# Tuning a minibinder against a DUF2513 protein

The starting design was a helical minibinder of 70 residues, set against a DUF2513 domain-containing protein from Bacillota. All structures and binding effects described here were computed, and none has been tested experimentally.

Target sequence: MKLNQDCVRDALLAIEDIGTINNRLSLSDLLNTDFCKKYDINNLGYTVSKLLEAGFINASTINSLGGKGFIIRSITWDGHQFLDNIRDKDIWDKTKSIISKVSSVSLPILSDVAKNVLLQKLGLD

Starting binder sequence: SQEAKEKAAKIVAEGEKKLKERGITDPDDIDYYLFNYAVEAQKELGLSIEVREYALDIIEEIVEEAKKNQ

Predicted starting complex, target first:
């Protein structure tokens, strides 16, 4: 399954939005938000798994015969920095434009690109 | 509140009953089943987040006890 970059951003926005009142979030909690209701649960689960692997969220996985579940607890320090860099839509659109020049990038590379786009906009590169 | 704790206990007790009927004993399977049960019950019954958090605390204890019995 290919990573959906917009799903990455939308998942982080959803966790931030509902995580102020929920300490332990499920994929169904994210799907009920305006950010994530447009995604299917398999694509959202894949995105959450990659955010966990990249160290952008704190979560537990539950690997059962009934399926793979997540207990999402928080966004990490690195995840917050990434989210803050991509929160501005113009920064995000340019980041996607840059990475569209290659077939795929990892989340750490996506994050580095977004940081550089933000720094260039601020004249701090 | 005490009302939220009582509602949480009822949710978890019902989930445990269904868990036992299905013969689920592995701690990871218990965790998966009860976590999802409590989340869906809170949403379907329109219960507060406080109820859900108490239910999840109880579930954590159940899972830890199940791990001790492995």
């Amino acid at each position: 399954m290919k990573l959906n970059q917009d799903c990455v951003r939308d998942a982080l926005l959803a966790i931030e939005d509902i995580g102020t009142i929920n300490n332990r979030l499920s994929l169904s909690d994210l799907l009920n938000t305006d950010f994530c209701k447009k995604y299917d649960i398999n694509n959202l689960g894949y995105t959450v798994s990659k955010l966990l692997e990249a160290g952008f969220i704190n979560a537990s996985t539950i690997n059962s015969l009934g399926g793979k579940g997540f207990i999402i607890r928080s966004i990490t320090w690195d995840g917050h920095q990434f989210l803050d860099n991509i929160r501005d839509k113009d920064i995000w659109d340019k980041t996607k434009s840059i990475i569209s020049k290659v077939s795929s990038v990892s989340l750490p590379i996506l994050s580095d690109v977004a940081k550089n786009v933000l720094l260039q906009k601020l004249g701090l590169d | 509140s005490q009302e939220a704790k009582e509602k949480a206990a009822k949710i978890v007790a019902e989930g445990e009953k269904k868990l036992k009927e299905r013969g689920i004993t592995d701690p990871d399977d218990i965790d998966y089943y009860l976590f999802n049960y409590a989340v869906e019950a809170q949403k379907e019954l329109g219960l507060s987040i406080e109820v859900r958090e108490y239910a999840l605390d109880i579930i954590e204890e159940i899972v830890e006890e199940a791990k001790k019995n492995q």

Binder helix 2 laid D31, Y32 and F35 against the target's strands and loops around I62, while E40 and K43 reached target S28 and D29. Helix 3 followed the loop carrying target R24, which met binder R52, E53, L56 and D57. Each variant was made by editing the best design so far, called the parent, and was compared with it.

## 1. V39->T

V39->T rendered the binder less potent in the prediction. Valine, in helix 2, had only grazed target S26, S28 and D29, and the variant could not be placed reliably on the target. Threonine is similar in size, so its added polarity may have been the problem. The parent was kept.

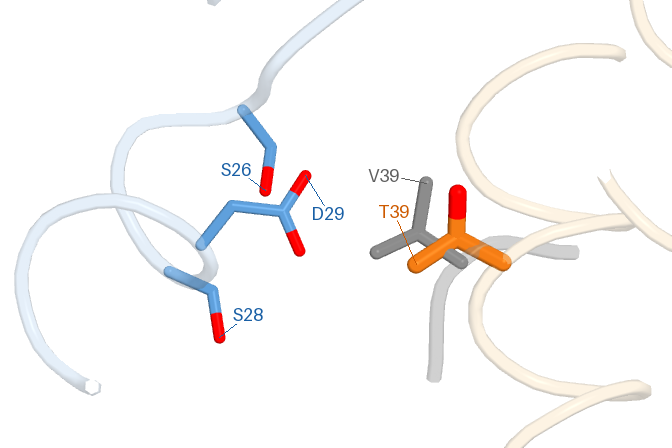
V39->T beside target S26, S28 and D29, with the old side chain gray, the new one orange and target residues blue. Throughout, dashed lines are the polar contacts of just the one model drawn; the text goes by what most predictions agree on, which may be fewer bonds.

## 2. F35->S

Modeling of F35->S indicated impaired binding. The phenylalanine ring in helix 2 had rested on target S26, I62 and I71. Serine is too small and polar to cover two isoleucines, which probably explains why no convincing complex emerged. F35 stayed.

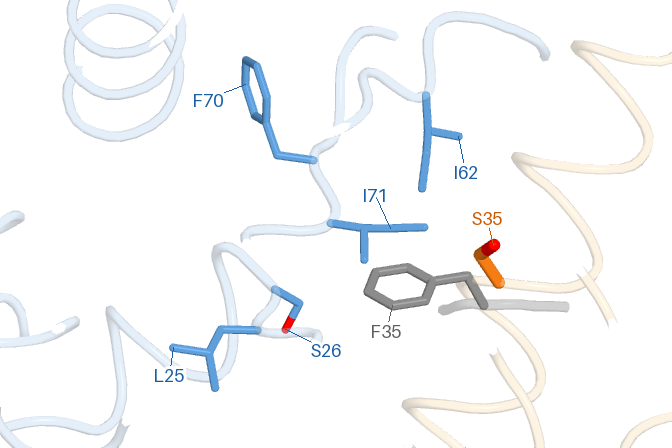
F35->S with target L25, S26, I62, F70 and I71.

## 3. D28->N

Introducing D28->N raised the predicted affinity greatly. The aspartate in helix 2 had brushed target I62 and N63, and asparagine added only a light touch on target S64. These contacts hardly explain so large a gain, although removing a charge beside uncharged residues may have helped. This variant became the parent.

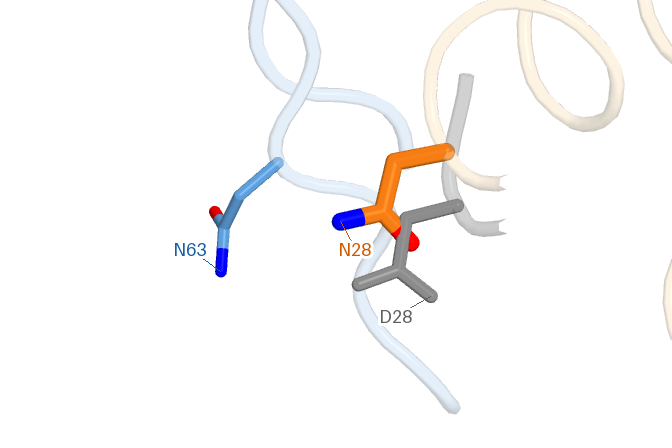
D28->N next to target N63.

## 4. F35->R and I49->T

F35->R with I49->T made the binder far less potent in the model, leaving no dependable binding arrangement. Arginine put a charge where the ring had covered target I62 and I71. I49, in helix 3, had no consistent target contact in this parent, so F35->R was the likelier cause, though neither edit was isolated. Both were dropped.

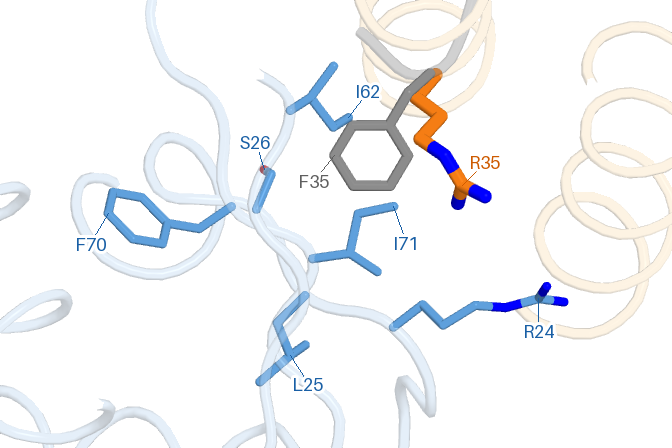
F35->R, laid onto the parent's pose, with target R24, L25, S26, I62, F70 and I71.

## 5. E53->R and E60->V

The computed result for E53->R with E60->V was severely impaired binding. Both helix 3 glutamates had formed salt bridges with target R24, and E53 had also packed against target N23. Removing both acids while adding a positive charge plausibly turned attraction into repulsion. The complex became uncertain, and the pair was discarded.

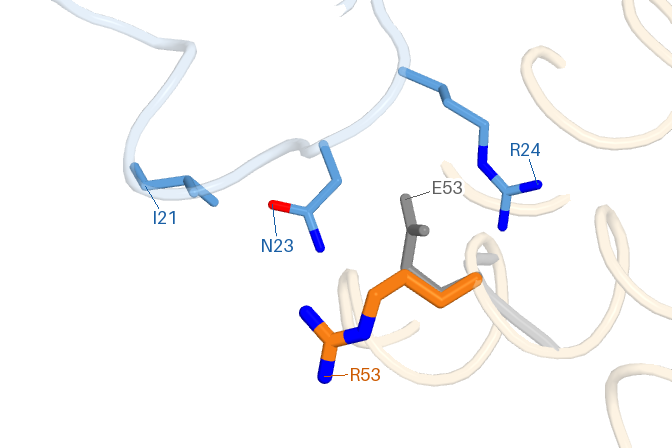
E53->R, overlaid on the parent's pose, near target I21, N23 and R24.

## 6. I49->T and D57->S

Introducing I49->T and D57->S sharply lowered the predicted affinity, with no reliable placement on the target. I49 had lacked a stable contact, whereas D57, also in helix 3, had paired with target R24. Serine cannot supply that countercharge, though the paired edits left the cause open. Neither was retained.

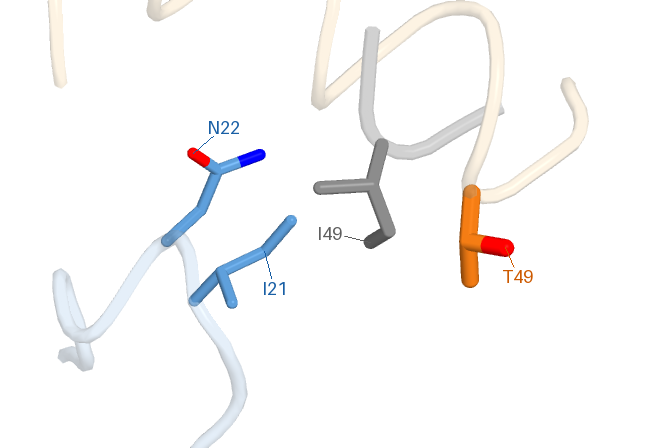
I49->T near target I21 and N22.

## 7. D57->A

D57->A alone rendered the binder much less potent in the prediction, again without a trustworthy complex. Alanine generally suits helices, so the loss probably came from removing the salt bridge to target R24. The same loss could account for the previous variant. D57 stayed.

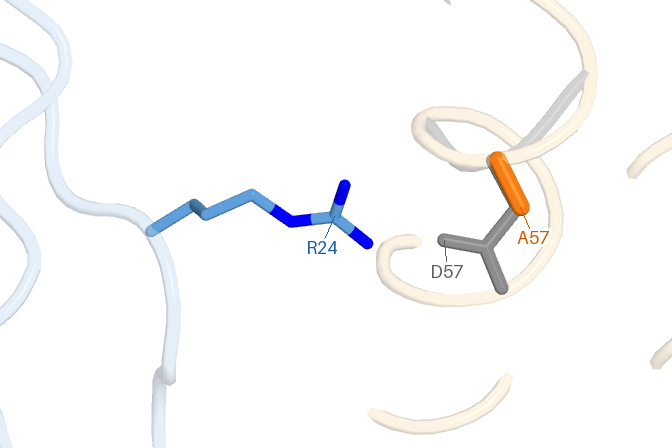
D57->A, laid onto the parent's pose, opposite target R24.

## 8. V39->T

Modeling of V39->T, now on the parent carrying N28, showed strongly impaired binding. Valine again had only skimmed target S26, S28 and D29, yet threonine left the binder's position unresolved. Such faint contacts did not explain the size of the penalty. The edit was rejected.

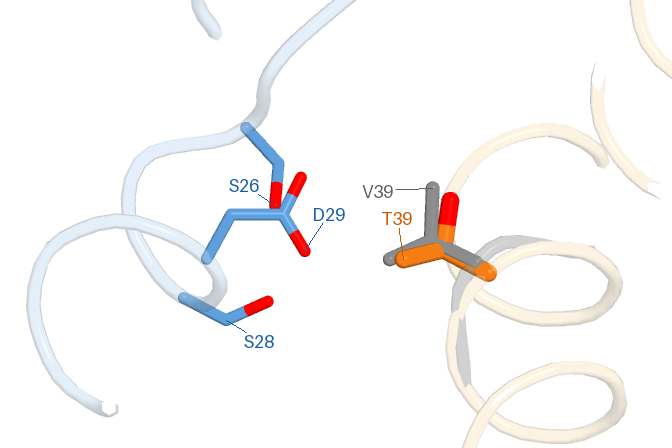
V39->T, overlaid on the parent's pose, with target S26, S28 and D29.

## 9. F35->L and E40->Q

Introducing F35->L and E40->Q cut the expected affinity steeply and gave no dependable complex. Leucine remained hydrophobic but lacked the flat face that had covered target S26, I62 and I71. Glutamine could in principle preserve the hydrogen bond from E40, in helix 2, to target S28, though without the charge. Either edit could have been responsible, and both were dropped.

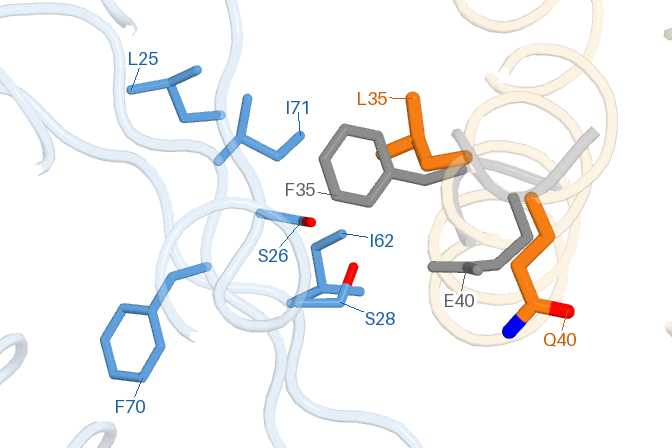
F35->L and E40->Q, laid onto the parent's pose, with target L25, S26, S28, I62, F70 and I71.

## 10. F35->Y

F35->Y rendered the binder far less potent in the model, with no clear binding position. Tyrosine kept the ring that had lain against target S26, I62 and I71 and added only a hydroxyl. Together with the earlier substitutions, this suggested a snug site suited to a wholly nonpolar ring. The parent stood.

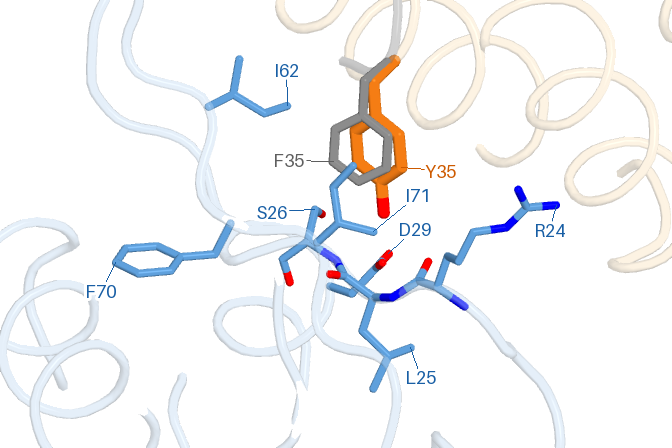
F35->Y, overlaid on the parent's pose, with target R24, L25, S26, D29, I62, F70 and I71.

## 11. V39->E

The prediction for V39->E was greatly impaired binding, without a credible complex. Glutamate brought a longer, negative side chain to a position that had grazed target S26, S28 and the acidic D29. Repulsion may have contributed, but a poor tolerance for polar groups would also cover the threonine results. V39 stayed.

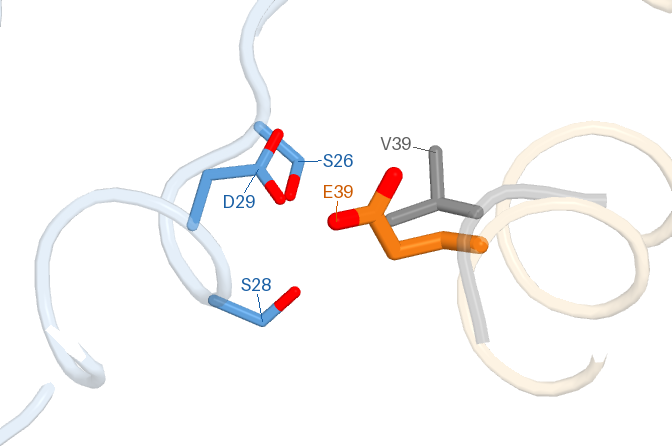
V39->E, laid onto the parent's pose, near target S26, S28 and D29.

## 12. K43->R and E53->A

Introducing K43->R and E53->A raised the predicted affinity. In helix 2, arginine kept lysine's hydrogen bond to target S28 and salt bridge to target D29, while its packing shifted from D29 to S28. Alanine gave up the packing on target N23 and the salt bridge to target R24, but retained the hydrogen bond from its own backbone to R24.

The acid at 53 was therefore dispensable in this combination, perhaps because binder D57 and E60 remained. Neither edit could be credited alone, and both passed into the new parent.

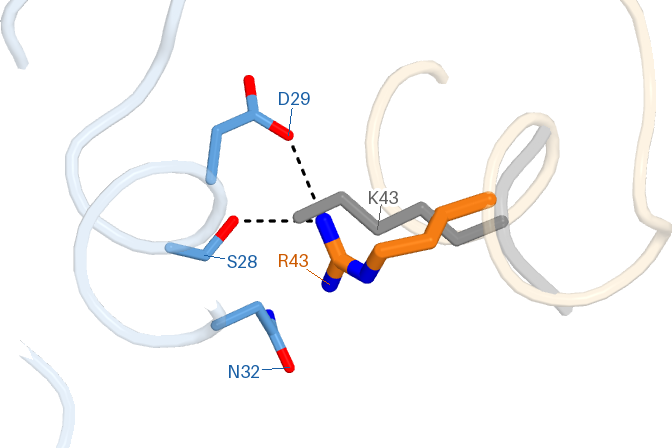
K43->R with target S28, D29 and N32.

## 13. Y32->L and I49->L

Y32->L with I49->L left the binder much less potent in the prediction, and its placement doubtful. Binder Y32 had lain along target S64 and G66 through G69, hydrogen bonding to the G66 backbone. Glycines leave backbone exposed for a flat ring, and leucine offers neither ring nor hydroxyl. I49 packed on target I21 and N22 in this parent, so its change of shape may also have mattered. Both edits were discarded.

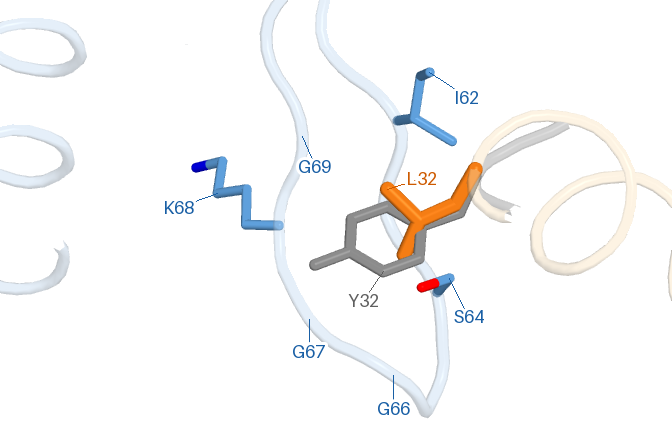
Y32->L, overlaid on the parent's pose, with target I62, S64, G66, G67, K68 and G69.

## 14. A53->F and L56->I

Modeling of A53->F with L56->I indicated severely impaired binding and yielded no reliable complex. Both helix 3 positions had met target R24, A53 through its backbone and L56 by packing. A bulky ring may have crowded the loop, or isoleucine's branch near the backbone may have spoiled the fit. The parent was kept.

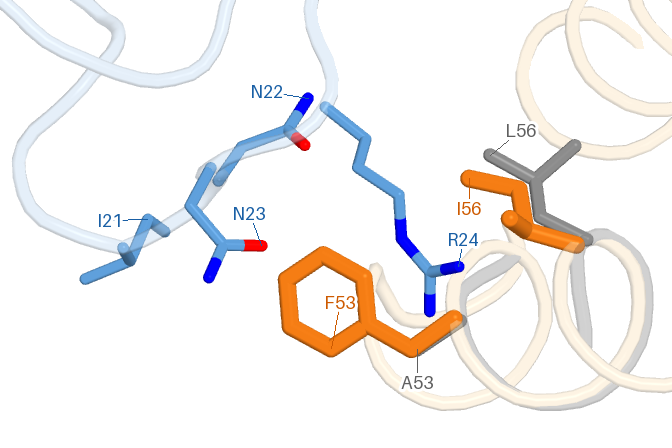
A53->F and L56->I, laid onto the parent's pose, with target I21, N22, N23 and R24.

## 15. Y32->A and R52->K

Introducing Y32->A and R52->K greatly lowered the computed affinity, leaving the complex uncertain. Alanine removed the ring from the target's glycine-rich stretch. R52, in helix 3, had linked the backbone of target R24 with the charge of target D29, a double role that lysine may fill less well. The effects could not be separated, and neither edit was kept.

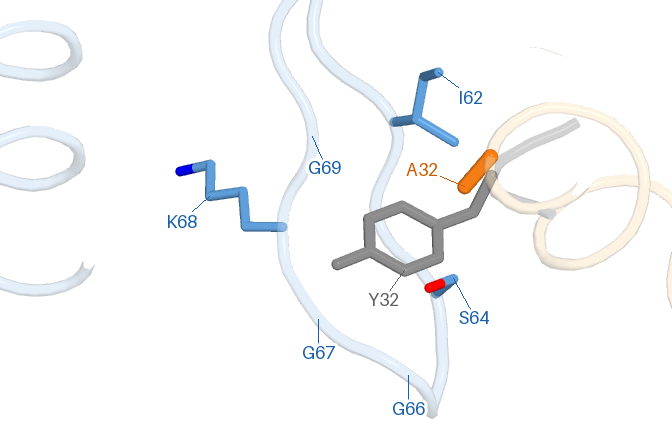
Y32->A, overlaid on the parent's pose, with target I62, S64, G66, G67, K68 and G69.

## 16. V39->T

V39->T, on the parent carrying R43 and A53, rendered the binder far less potent in the model. Valine now packed against target S26, whereas threonine again gave no dependable placement. The recurring penalty across different parents supported a preference for a nonpolar side chain here. V39 was retained.

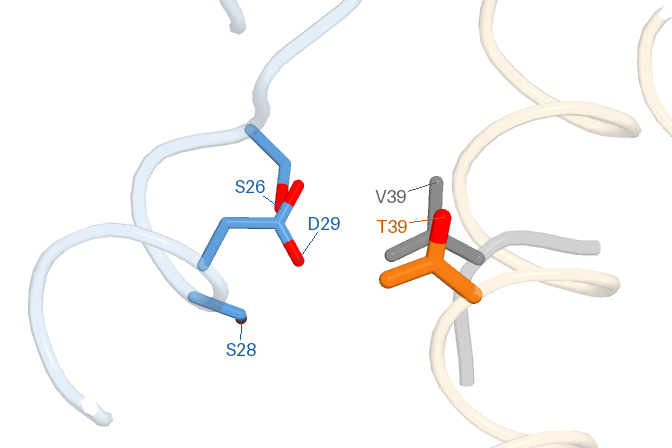
V39->T with target S26, S28 and D29.

## 17. D31->H

The computed result for D31->H was improved binding. This helix 2 position packed against target I62 both before and after, so no new partner explained the gain. A largely neutral ring may suit that hydrophobic neighbor better than a carboxylate does. This variant became the parent.

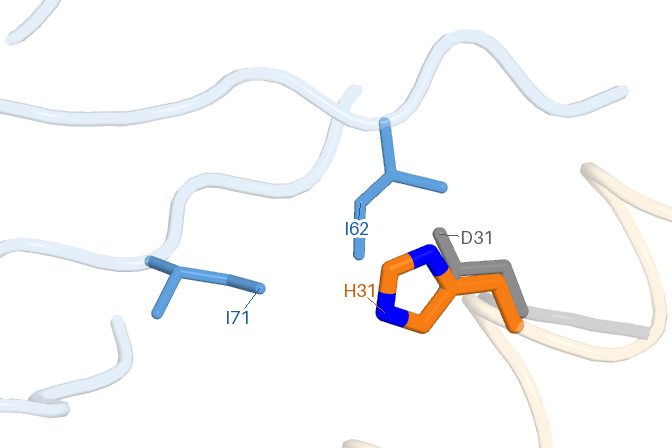
D31->H beside target I62 and I71.

## 18. E60->N

Introducing E60->N lowered the predicted affinity sharply. Glutamate had formed a salt bridge with target R24, but the shorter, neutral asparagine made no lasting target contact. Elsewhere, binder D29 lost its packing on target L65, and the hydrogen bonds from binder Y32 to target G66 and binder E40 to target S28 disappeared. The salt bridge may thus have helped seat the whole binder. The edit was rejected.

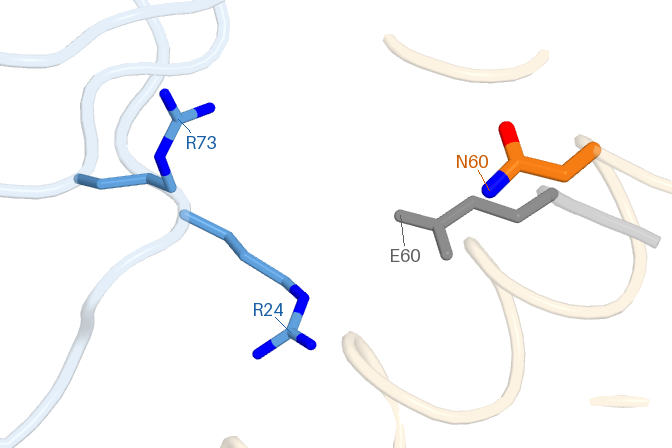
E60->N with target R24 and R73.

## What the predictions favor

The best design carried D28->N, D31->H, K43->R and E53->A. It was predicted to bind far better than the starting design, and its interface was modeled with confidence.

Final binder sequence: SQEAKEKAAKIVAEGEKKLKERGITDPNDIHYYLFNYAVEAQRELGLSIEVRAYALDIIEEIVEEAKKNQ

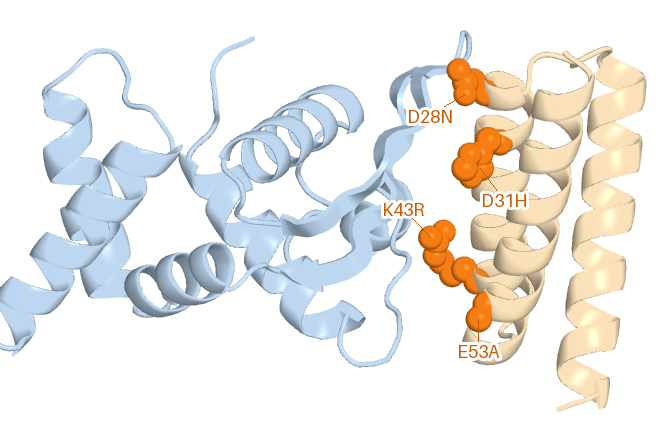
The final complex, with the target pale blue, the binder pale orange and side chains that differ from the start as orange spheres.

On binder helix 2, the predictions favor phenylalanine at 35 over target I62 and I71, and a small nonpolar valine at 39 against target S26. Asparagine at 28, which hydrogen bonded to the target N63 backbone in the final model, and histidine at 31 are preferred to aspartates. Tyrosine at 32 appears to suit the glycine-rich stretch, although it was only replaced alongside other edits. Nearby, binder D29 met target S64 and L65.

Across the polar part of the site, the predictions favor acids at binder positions 57 and 60 to pair with target R24. The best design also offered R43 and R52 to target D29, E40 to target S28, I49 to target I21 and N22, and L56 to target R24, with a small alanine at 53. The evidence for these last choices came from paired edits and is less firm.

The changes to avoid, on these predictions, are neutralizing 57 or 60, making 39 polar, and shrinking or adding polarity to the ring at 35. Even a single added hydroxyl at 35 or 39 was disfavored.